Scientist: A histidine at the head of an arginine-rich helix marks this site on the DUF746 domain-containing protein from Ralstonia.

The target sequence is MTTDIPKDAAEALVRFLTQHIRALMSPHADPVPSCPRCGGTQIHKKGYAPLQTGPLPTYQCEGCDHYFSRLSGTPLSGHRIRRSAEELITMLPQAIGCPEAARRLGVMERTIRNTVRMFRRWVLELDPSGHHERHIRLGGRFTAVRDQAPPVVDEQIAYE

Our starting 94-residue minibinder is SEEEENEREARKLIRRLRREVEGAEGMPEKIRRLLFQALDLAEKAIDDPSLEEALEEVVAEIAEELLEVEDPELGKEFEEDMFMLVDLVSRGDQ

In silico complex, binder last:
């Protein structure tokens, strides 16, 4: 019976997210996208996000004035966690608190809470089945997203 | 230059966000105050990189507060705009 092997599930989550993060951080130019907010196609390059791998174009939609980049809506928005993102990903399946993760990465605890919440949302967008998201354990319920199921607590994990 | 372009766009985004924050109905006063604080910090951070950490801290607090806004789509939009503003004003890793 192998259904209770956290190591395999943890490794699958880490591999899944690492692949996606590396694609987001790739320095290759993308085709200019449509606006993710309004669907408009009159998009202009308007600045850069400063990635470790080089400047990433940012865009503005002429129709609705929305500024966006490939990172918009992902845990990598804002630059503060990007350097440590892969290390944080290895911690996501661990049953540790946000203060401990913050100490290991040298960032504020609030940054860890916000970033783990963003990972939960993003993982659910990438895998709507929820198979991967349920293995994100860092911070427990303190990193839960607001659009979770009604308040019946269903965390199987018995940590605080 | 990239820095000049980012500075120009950051100032434009700051002006737009000030109008949107002033016009947002139903926004809790605490969130409105934090948003104006972040916009003021972002404007100063364009010329003073030592303020980037303070800006990031306020934006992180805003992101937590926005989890509870009445209109979850509006909260998500402000969160995305604030993180984009951080990108435009930041010098990045060295």
């Amino acid at each position: 019976m192998t259904t209770d092997i956290p190591k395999d599930a943890a490794e699958a989550l880490v591999r899944f997210l690492t692949q996606h993060i590396r694609a987001l951080m790739s320095p290759h130019a993308d085709p200019v996208p449509s606006c993710p907010r309004c669907g408009g196609t009159q998009i202009h390059k308007k600045g850069y996000a400063p990635l470790q791998t080089g400047p990433l174009p940012t865009y503005q939609c002429e129709g609705c004035d929305h500024y966006f980049s490939r990172l918009s809506g992902t845990p990598l928005s804002g630059h503060r966690i990007r350097r440590s993102a892969e290390e944080l990903i290895t911690m996501l399946p661990q049953a540790i608190g946000c203060p401990e993760a913050a100490r290991r990465l040298g960032v504020m605890e609030r940054t860890i809470r916000n970033t783990v919440r963003m990972f939960r949302r993003w993982v659910l967008e990438l895998d709507p089945s929820g198979h991967h998201e349920r293995h994100i354990r860092l911070g427990g319920r303190f990193t839960a997203v607001r659009d979770q199921a009604p308040p019946v607590v269903d965390e199987q994990i018995a940590y605080e | 230059s990239e820095e000049e372009e980012n500075e120009r766009e950051a100032r434009k985004l700051i002006r737009r966000l000030r109008r949107e924050v002033e016009g947002a109905e139903g926004m809790p006063e605490k969130i409105r105050r934090l948003l104006f604080q972040a916009l003021d910090l972002a404007e100063k951070a364009i010329d003073d990189p030592s303020l980037e950490e303070a800006l990031e801290e306020v934006v992180a607090e805003i992101a937590e507060e926005l989890l509870e806004v009445e209109d979850p789509e509006l909260g998500k939009e402000f969160e995305e705009d604030m993180f984009m503003l951080v990108d435009l004003v930041s010098r990045g890793d060295q």

Colleague: Every structure and binding effect we discuss is inferred by computation, not observed.

Scientist: The first mutant changes the binder's E to Y at position 2 and A to D at position 60. Is it predicted to be the better binder?

Colleague: Yes, predicted better. On helix 1, Y2 keeps the contact with target Y48 and also reaches P55. On helix 3, A60 lies against target R110, whereas D60 hydrogen-bonds to H79 and forms a salt bridge with R80, a natural partner for an acid. Either mutation could be responsible. Both carry forward, and each mutant builds on the best design so far.

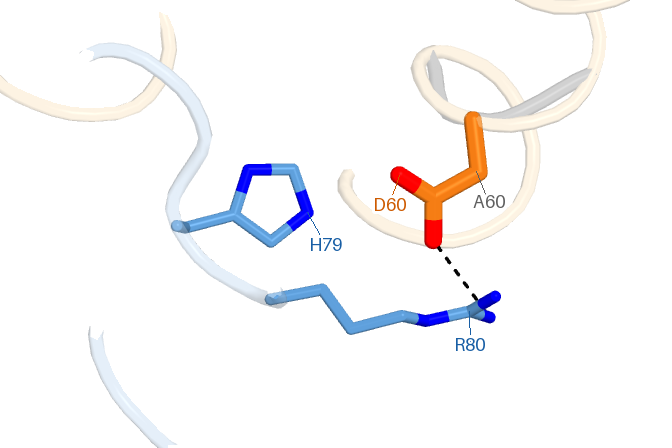
A to D at position 60 beside target H79 and R80, with the old side chain gray, the new one orange and target residues blue. In every panel, a dashed line is a polar contact in that particular model; the text goes by what most predictions agree on, which may be fewer bonds.

Scientist: What do E to Y at position 5 and E to R at position 56 do to the modelled interaction?

Colleague: They loosen it greatly, so both are dropped. The binder loses its salt bridges from E5 to target K45 and from E56 to target R83. An arginine beside that basic helix is probably unwelcome too.

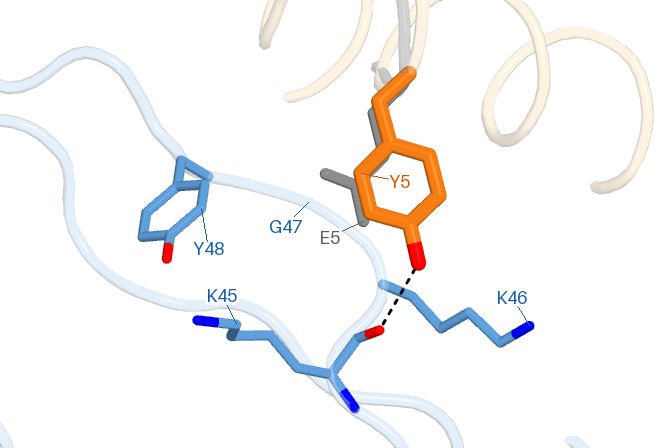
E to Y at position 5, with target K45 to Y48.

Scientist: Weaker or stronger in prediction: E to R at position 5 with R to E at position 91?

Colleague: Weaker. Binder R5 gives up the bonds to target K45 and the G47 backbone, and puts positive charge against K46. Loop position 91 only grazes target P50 either way, so I suspect position 5. Neither stays.

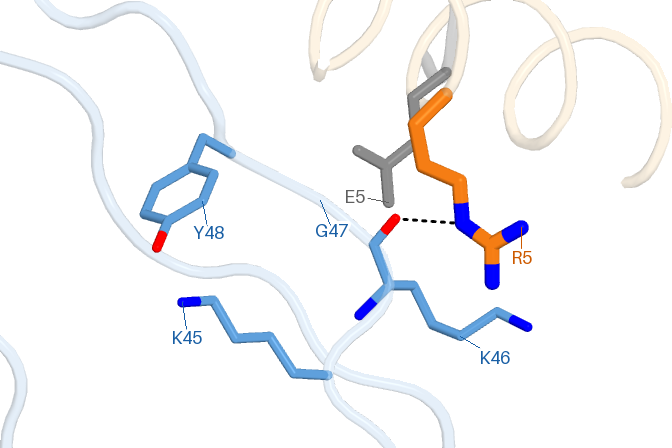
E to R at position 5, with target K45 to Y48.

Scientist: Choose a predicted label for K to E at position 76 with D to F at position 87: beneficial, detrimental or neutral.

Colleague: Beneficial, and both stay. On helix 4, position 87 trades a salt bridge with target R82 for a ring nestled among A49, L51, L71 and R82. That largely nonpolar patch plausibly suits phenylalanine better. Position 76 has no lasting contact, though its charge reversal may contribute.

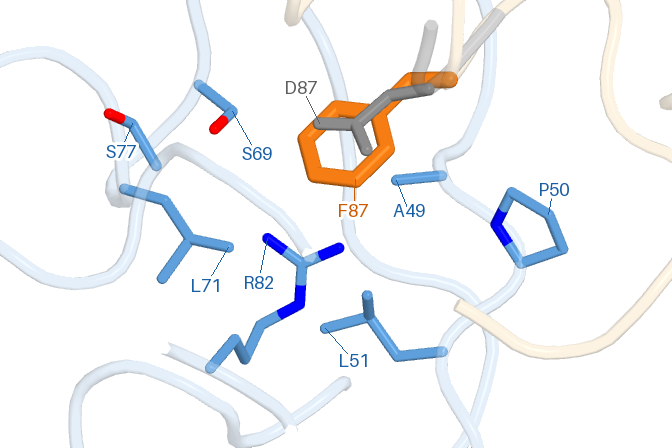
D to F at position 87, with target A49, L51, L71 and R82.

Scientist: With D to T at position 81 and Q to R at position 94, is binding expected to be less or more avid?

Colleague: Much less avid, so we keep neither. Binder T81 cannot replace the salt bridge to target R37. At the binder's tail, R94 loses the hydrogen bonds to target R82 and the P50 backbone, though it finds one to Q52.

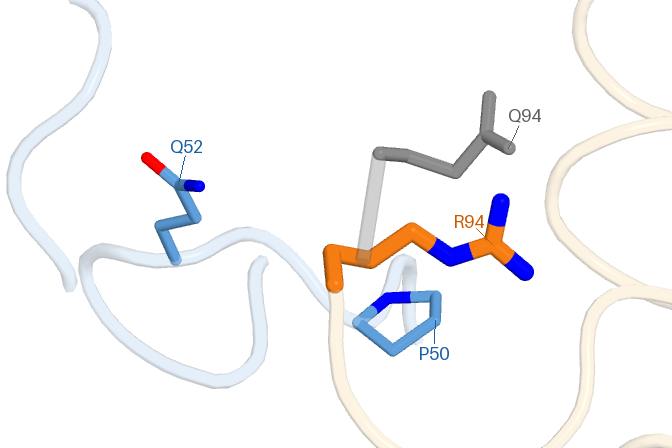
Q to R at position 94, with target P50 and Q52.

Scientist: Do E to F at position 9, E to D at position 80 and S to K at position 90 give a better predicted binder?

Colleague: No, far worse, and all are discarded. Binder F9 loses the hydrogen bond and packing with target Y67, while binder K90 brings positive charge near target R83. Binder D80 preserves the old contacts, making it the least obvious culprit.

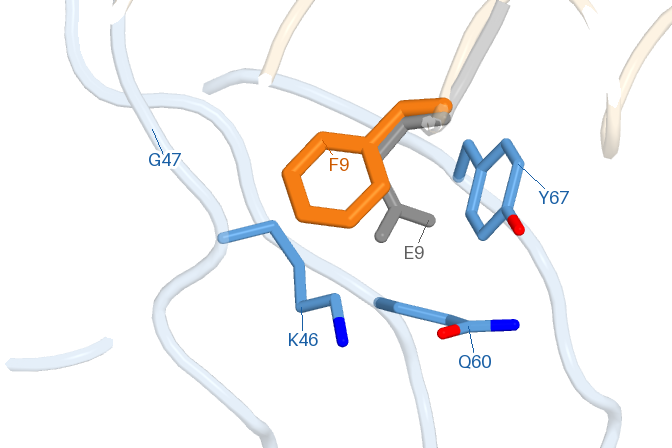
E to F at position 9, with target K46 and Y67.

Scientist: How does the computed interaction respond to Y to P at position 2, E to K at position 79 and F to E at position 83?

Colleague: It holds about level. Binder P2 loses target P55, and binder K79 just brushes M118. Binder E83 lies along target S77 and G78 as the ring does, adding hydrogen bonds to H79. Gains and losses may cancel, and none is adopted.

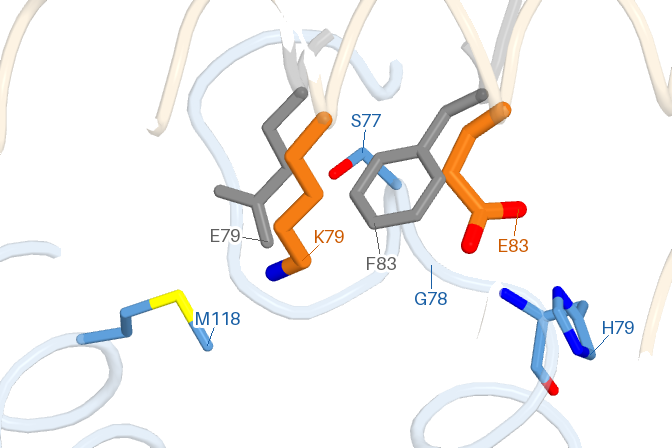
F to E at position 83 and E to K at position 79, with target S77, G78, H79 and M118.

Scientist: Is predicted binding weaker or stronger with E to F at position 5 and R to L at position 16?

Colleague: Much weaker, so both go. Binder F5 touches target K46 and G47, but loses the bonds to K45 and the G47 backbone. Binder L16 rests against target D65 without arginine's hydrogen bond to its backbone. Nonpolar contact seems a poor substitute here.

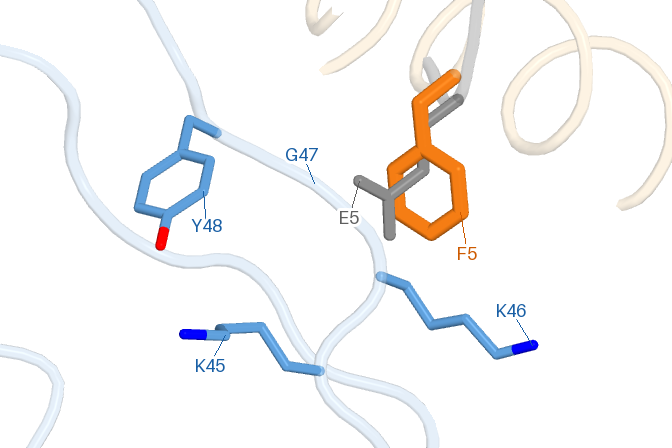
E to F at position 5, with target K45 to Y48.

Scientist: Which predicted label fits E to D at position 64, E to K at position 79 and L to Y at position 88?

Colleague: Beneficial, and all carry forward. On helix 4, L88 touches only target Y67. Y88 also reaches G47 and T58, hydrogen-bonding to T58 and the K46 backbone, so both ring and hydroxyl look useful. Binder D64 keeps its salt bridge to target R80 but swaps the one to R110 for a backbone hydrogen bond. Binder K79 stays peripheral. The credit cannot be divided.

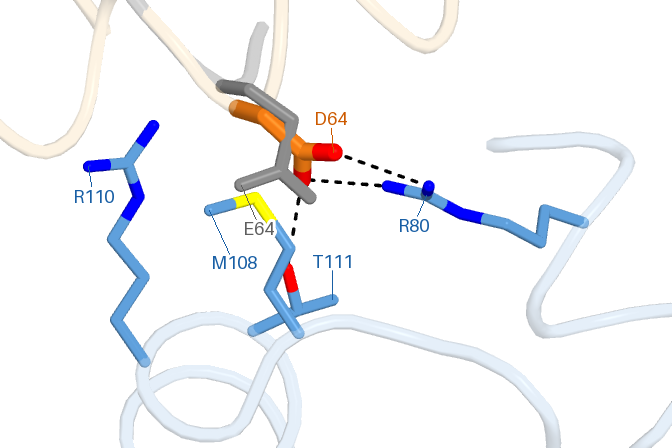
E to D at position 64, with target R80, M108, R110 and T111.

Scientist: Should we expect less or more avid binding from E to K at position 5 and R to N at position 16?

Colleague: Less avid, and neither is kept. Binder K5 loses hold of target G47, perhaps repelled by the neighboring lysines. Binder N16 appears too short to bond to the target's D65 backbone.

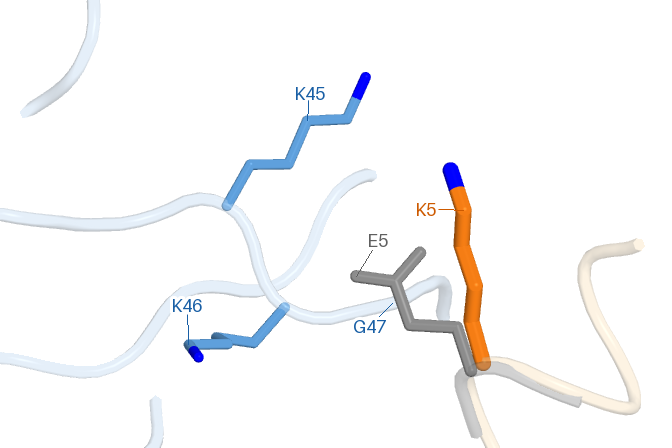
E to K at position 5, with target K45, K46 and G47.

Scientist: Is the mutant with E to A at position 5 and L to N at position 67 predicted to bind better?

Colleague: No, comparably, so the design is unchanged. Binder N67 keeps target N114 but leaves R110. Binder A5 loses the hydrogen bond to target G47, so that bond looks dispensable. The earlier trouble at position 5 may instead reflect bulk, positive charge or the accompanying mutations.

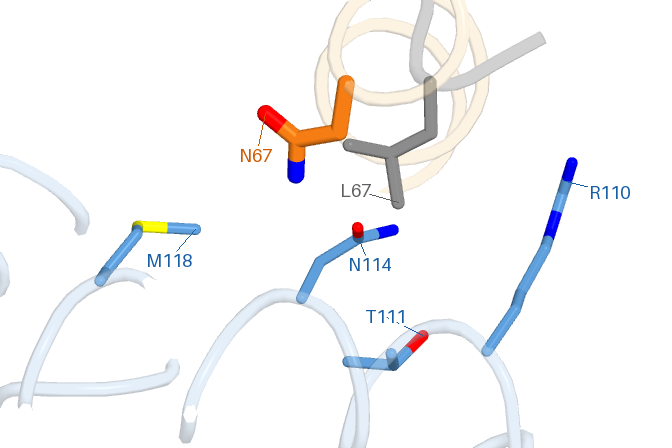
L to N at position 67, with target R110 and N114.

Scientist: What happens to the modelled interaction with E to R at position 77 and Y to W at position 88?

Colleague: It loosens, and both are dropped. Binder R77 retreats from target R37, as like charges tend to. Binder W88 keeps target Y67 and a hydrogen bond to T58, but loses G47 and the K46 backbone, suggesting that tyrosine's shape fits better.

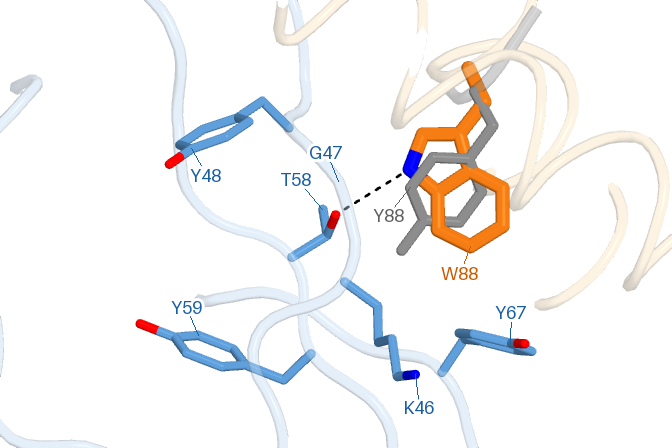
Y to W at position 88, with target K46, G47, T58 and Y67.

Scientist: Weaker or stronger, as computed: E to W at position 5 with D to W at position 60?

Colleague: Far weaker, so neither survives. Binder W5 spreads across target K45 to Y48, and W60 leaves H79 and R80 for R110, T111, N114 and M118. The binder shifts, and its E56 loses the salt bridge to target R83. The large rings probably disrupt the fit.

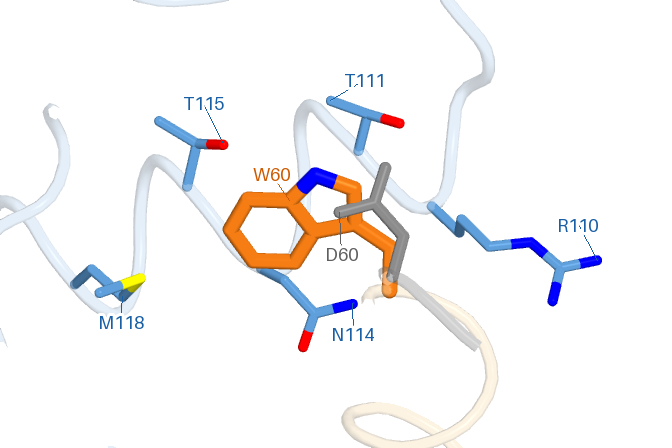
D to W at position 60, with target R110, T111, N114 and M118.

Scientist: How would you label the prediction for D to Q at position 64 and F to Q at position 87?

Colleague: Detrimental, and both are set aside. Uncharged binder Q64 loses the salt bridge to target R80, despite a new hydrogen bond to N114. Binder Q87 keeps only target A49 from the ring's patch. Either loss could explain it.

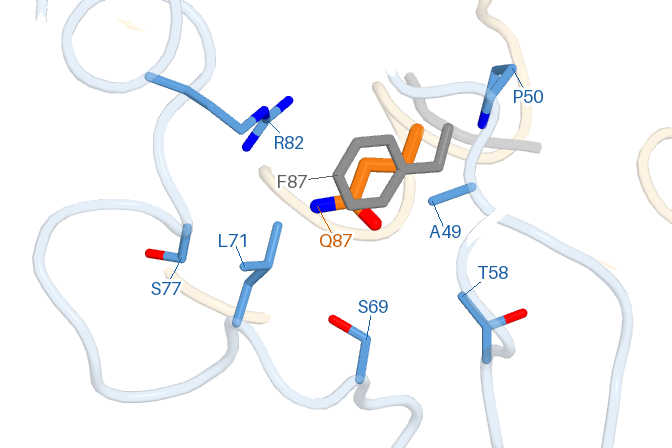
F to Q at position 87, with target A49, P50, L71 and R82.

Scientist: Is expected binding less or more avid with E to Q at position 68 and D to V at position 93?

Colleague: About equally avid, so neither is taken up. Binder Q68 still touches target R110 without the salt bridge, and binder V93 meets target Q52 as aspartate does. These charges appear to matter little.

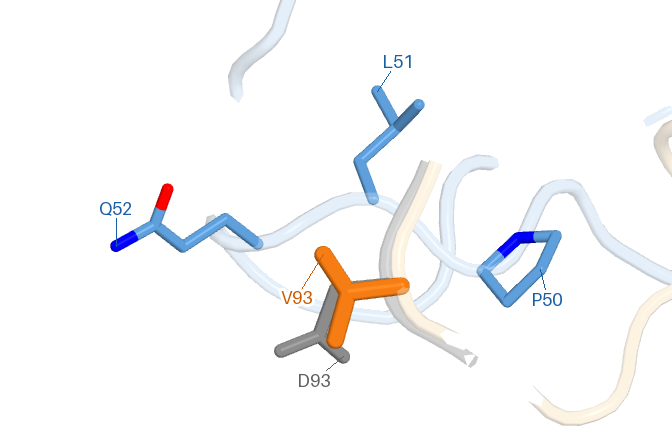
D to V at position 93, with target P50, L51 and Q52.

Scientist: Do E to V at position 56, E to Q at position 80 and Y to L at position 88 improve predicted binding?

Colleague: No, it is far worse. Binder V56 loses the salt bridge to target R83, L88 has no lasting contact, and D60 lets go of target H79. Binder Q80 retains the hydrogen bonds to target G73 and S77, so I suspect the other mutations more.

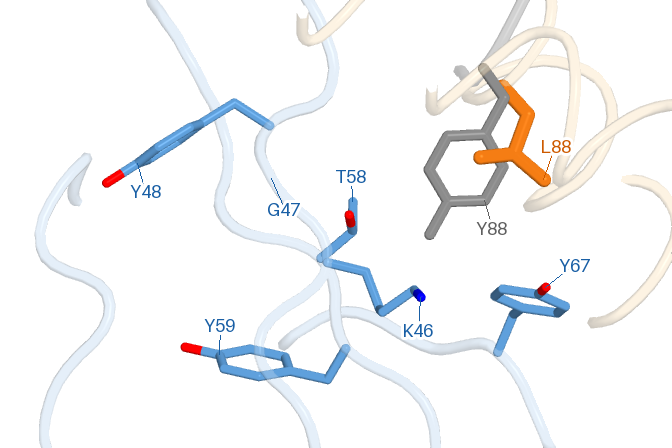
Y to L at position 88, with target K46, G47, T58 and Y67.

Scientist: Which design comes out best overall?

Colleague: The one carrying Y2, D60, D64, E76, K79, F87 and Y88. It is predicted to bind far better than the start, with a confidently modelled interface.

Its sequence is SYEEENEREARKLIRRLRREVEGAEGMPEKIRRLLFQALDLAEKAIDDPSLEEALEEVVDEIADELLEVEDPELGEEFKEDMFMLVFYVSRGDQ

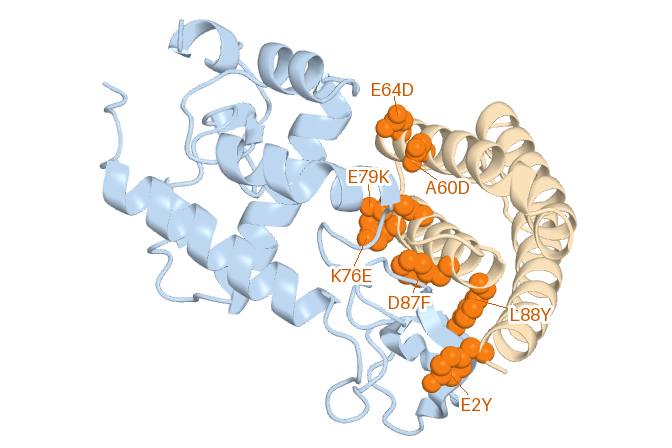
The final complex, with the target pale blue, the binder pale orange and the changed side chains as orange spheres.

Scientist: So what does this target want from a binder?

Colleague: The predictions favor acids at binder positions 56, 60 and 64, facing target H79, R80 and R83, and at 81, facing R37. They favor phenylalanine at 87 in the nonpolar patch, and tyrosine at 88 alongside M84 against target T58 and Y67. Binder E9, R16 and Q94 supply hydrogen bonds that seem worth keeping, while positions 67, 68 and 93 look tolerant.

They disfavor bulky or positive side chains at 5, tryptophan at 60 or 88, and new positive charges facing the target's arginines. Since the mutations come in groups, each preference remains an inference.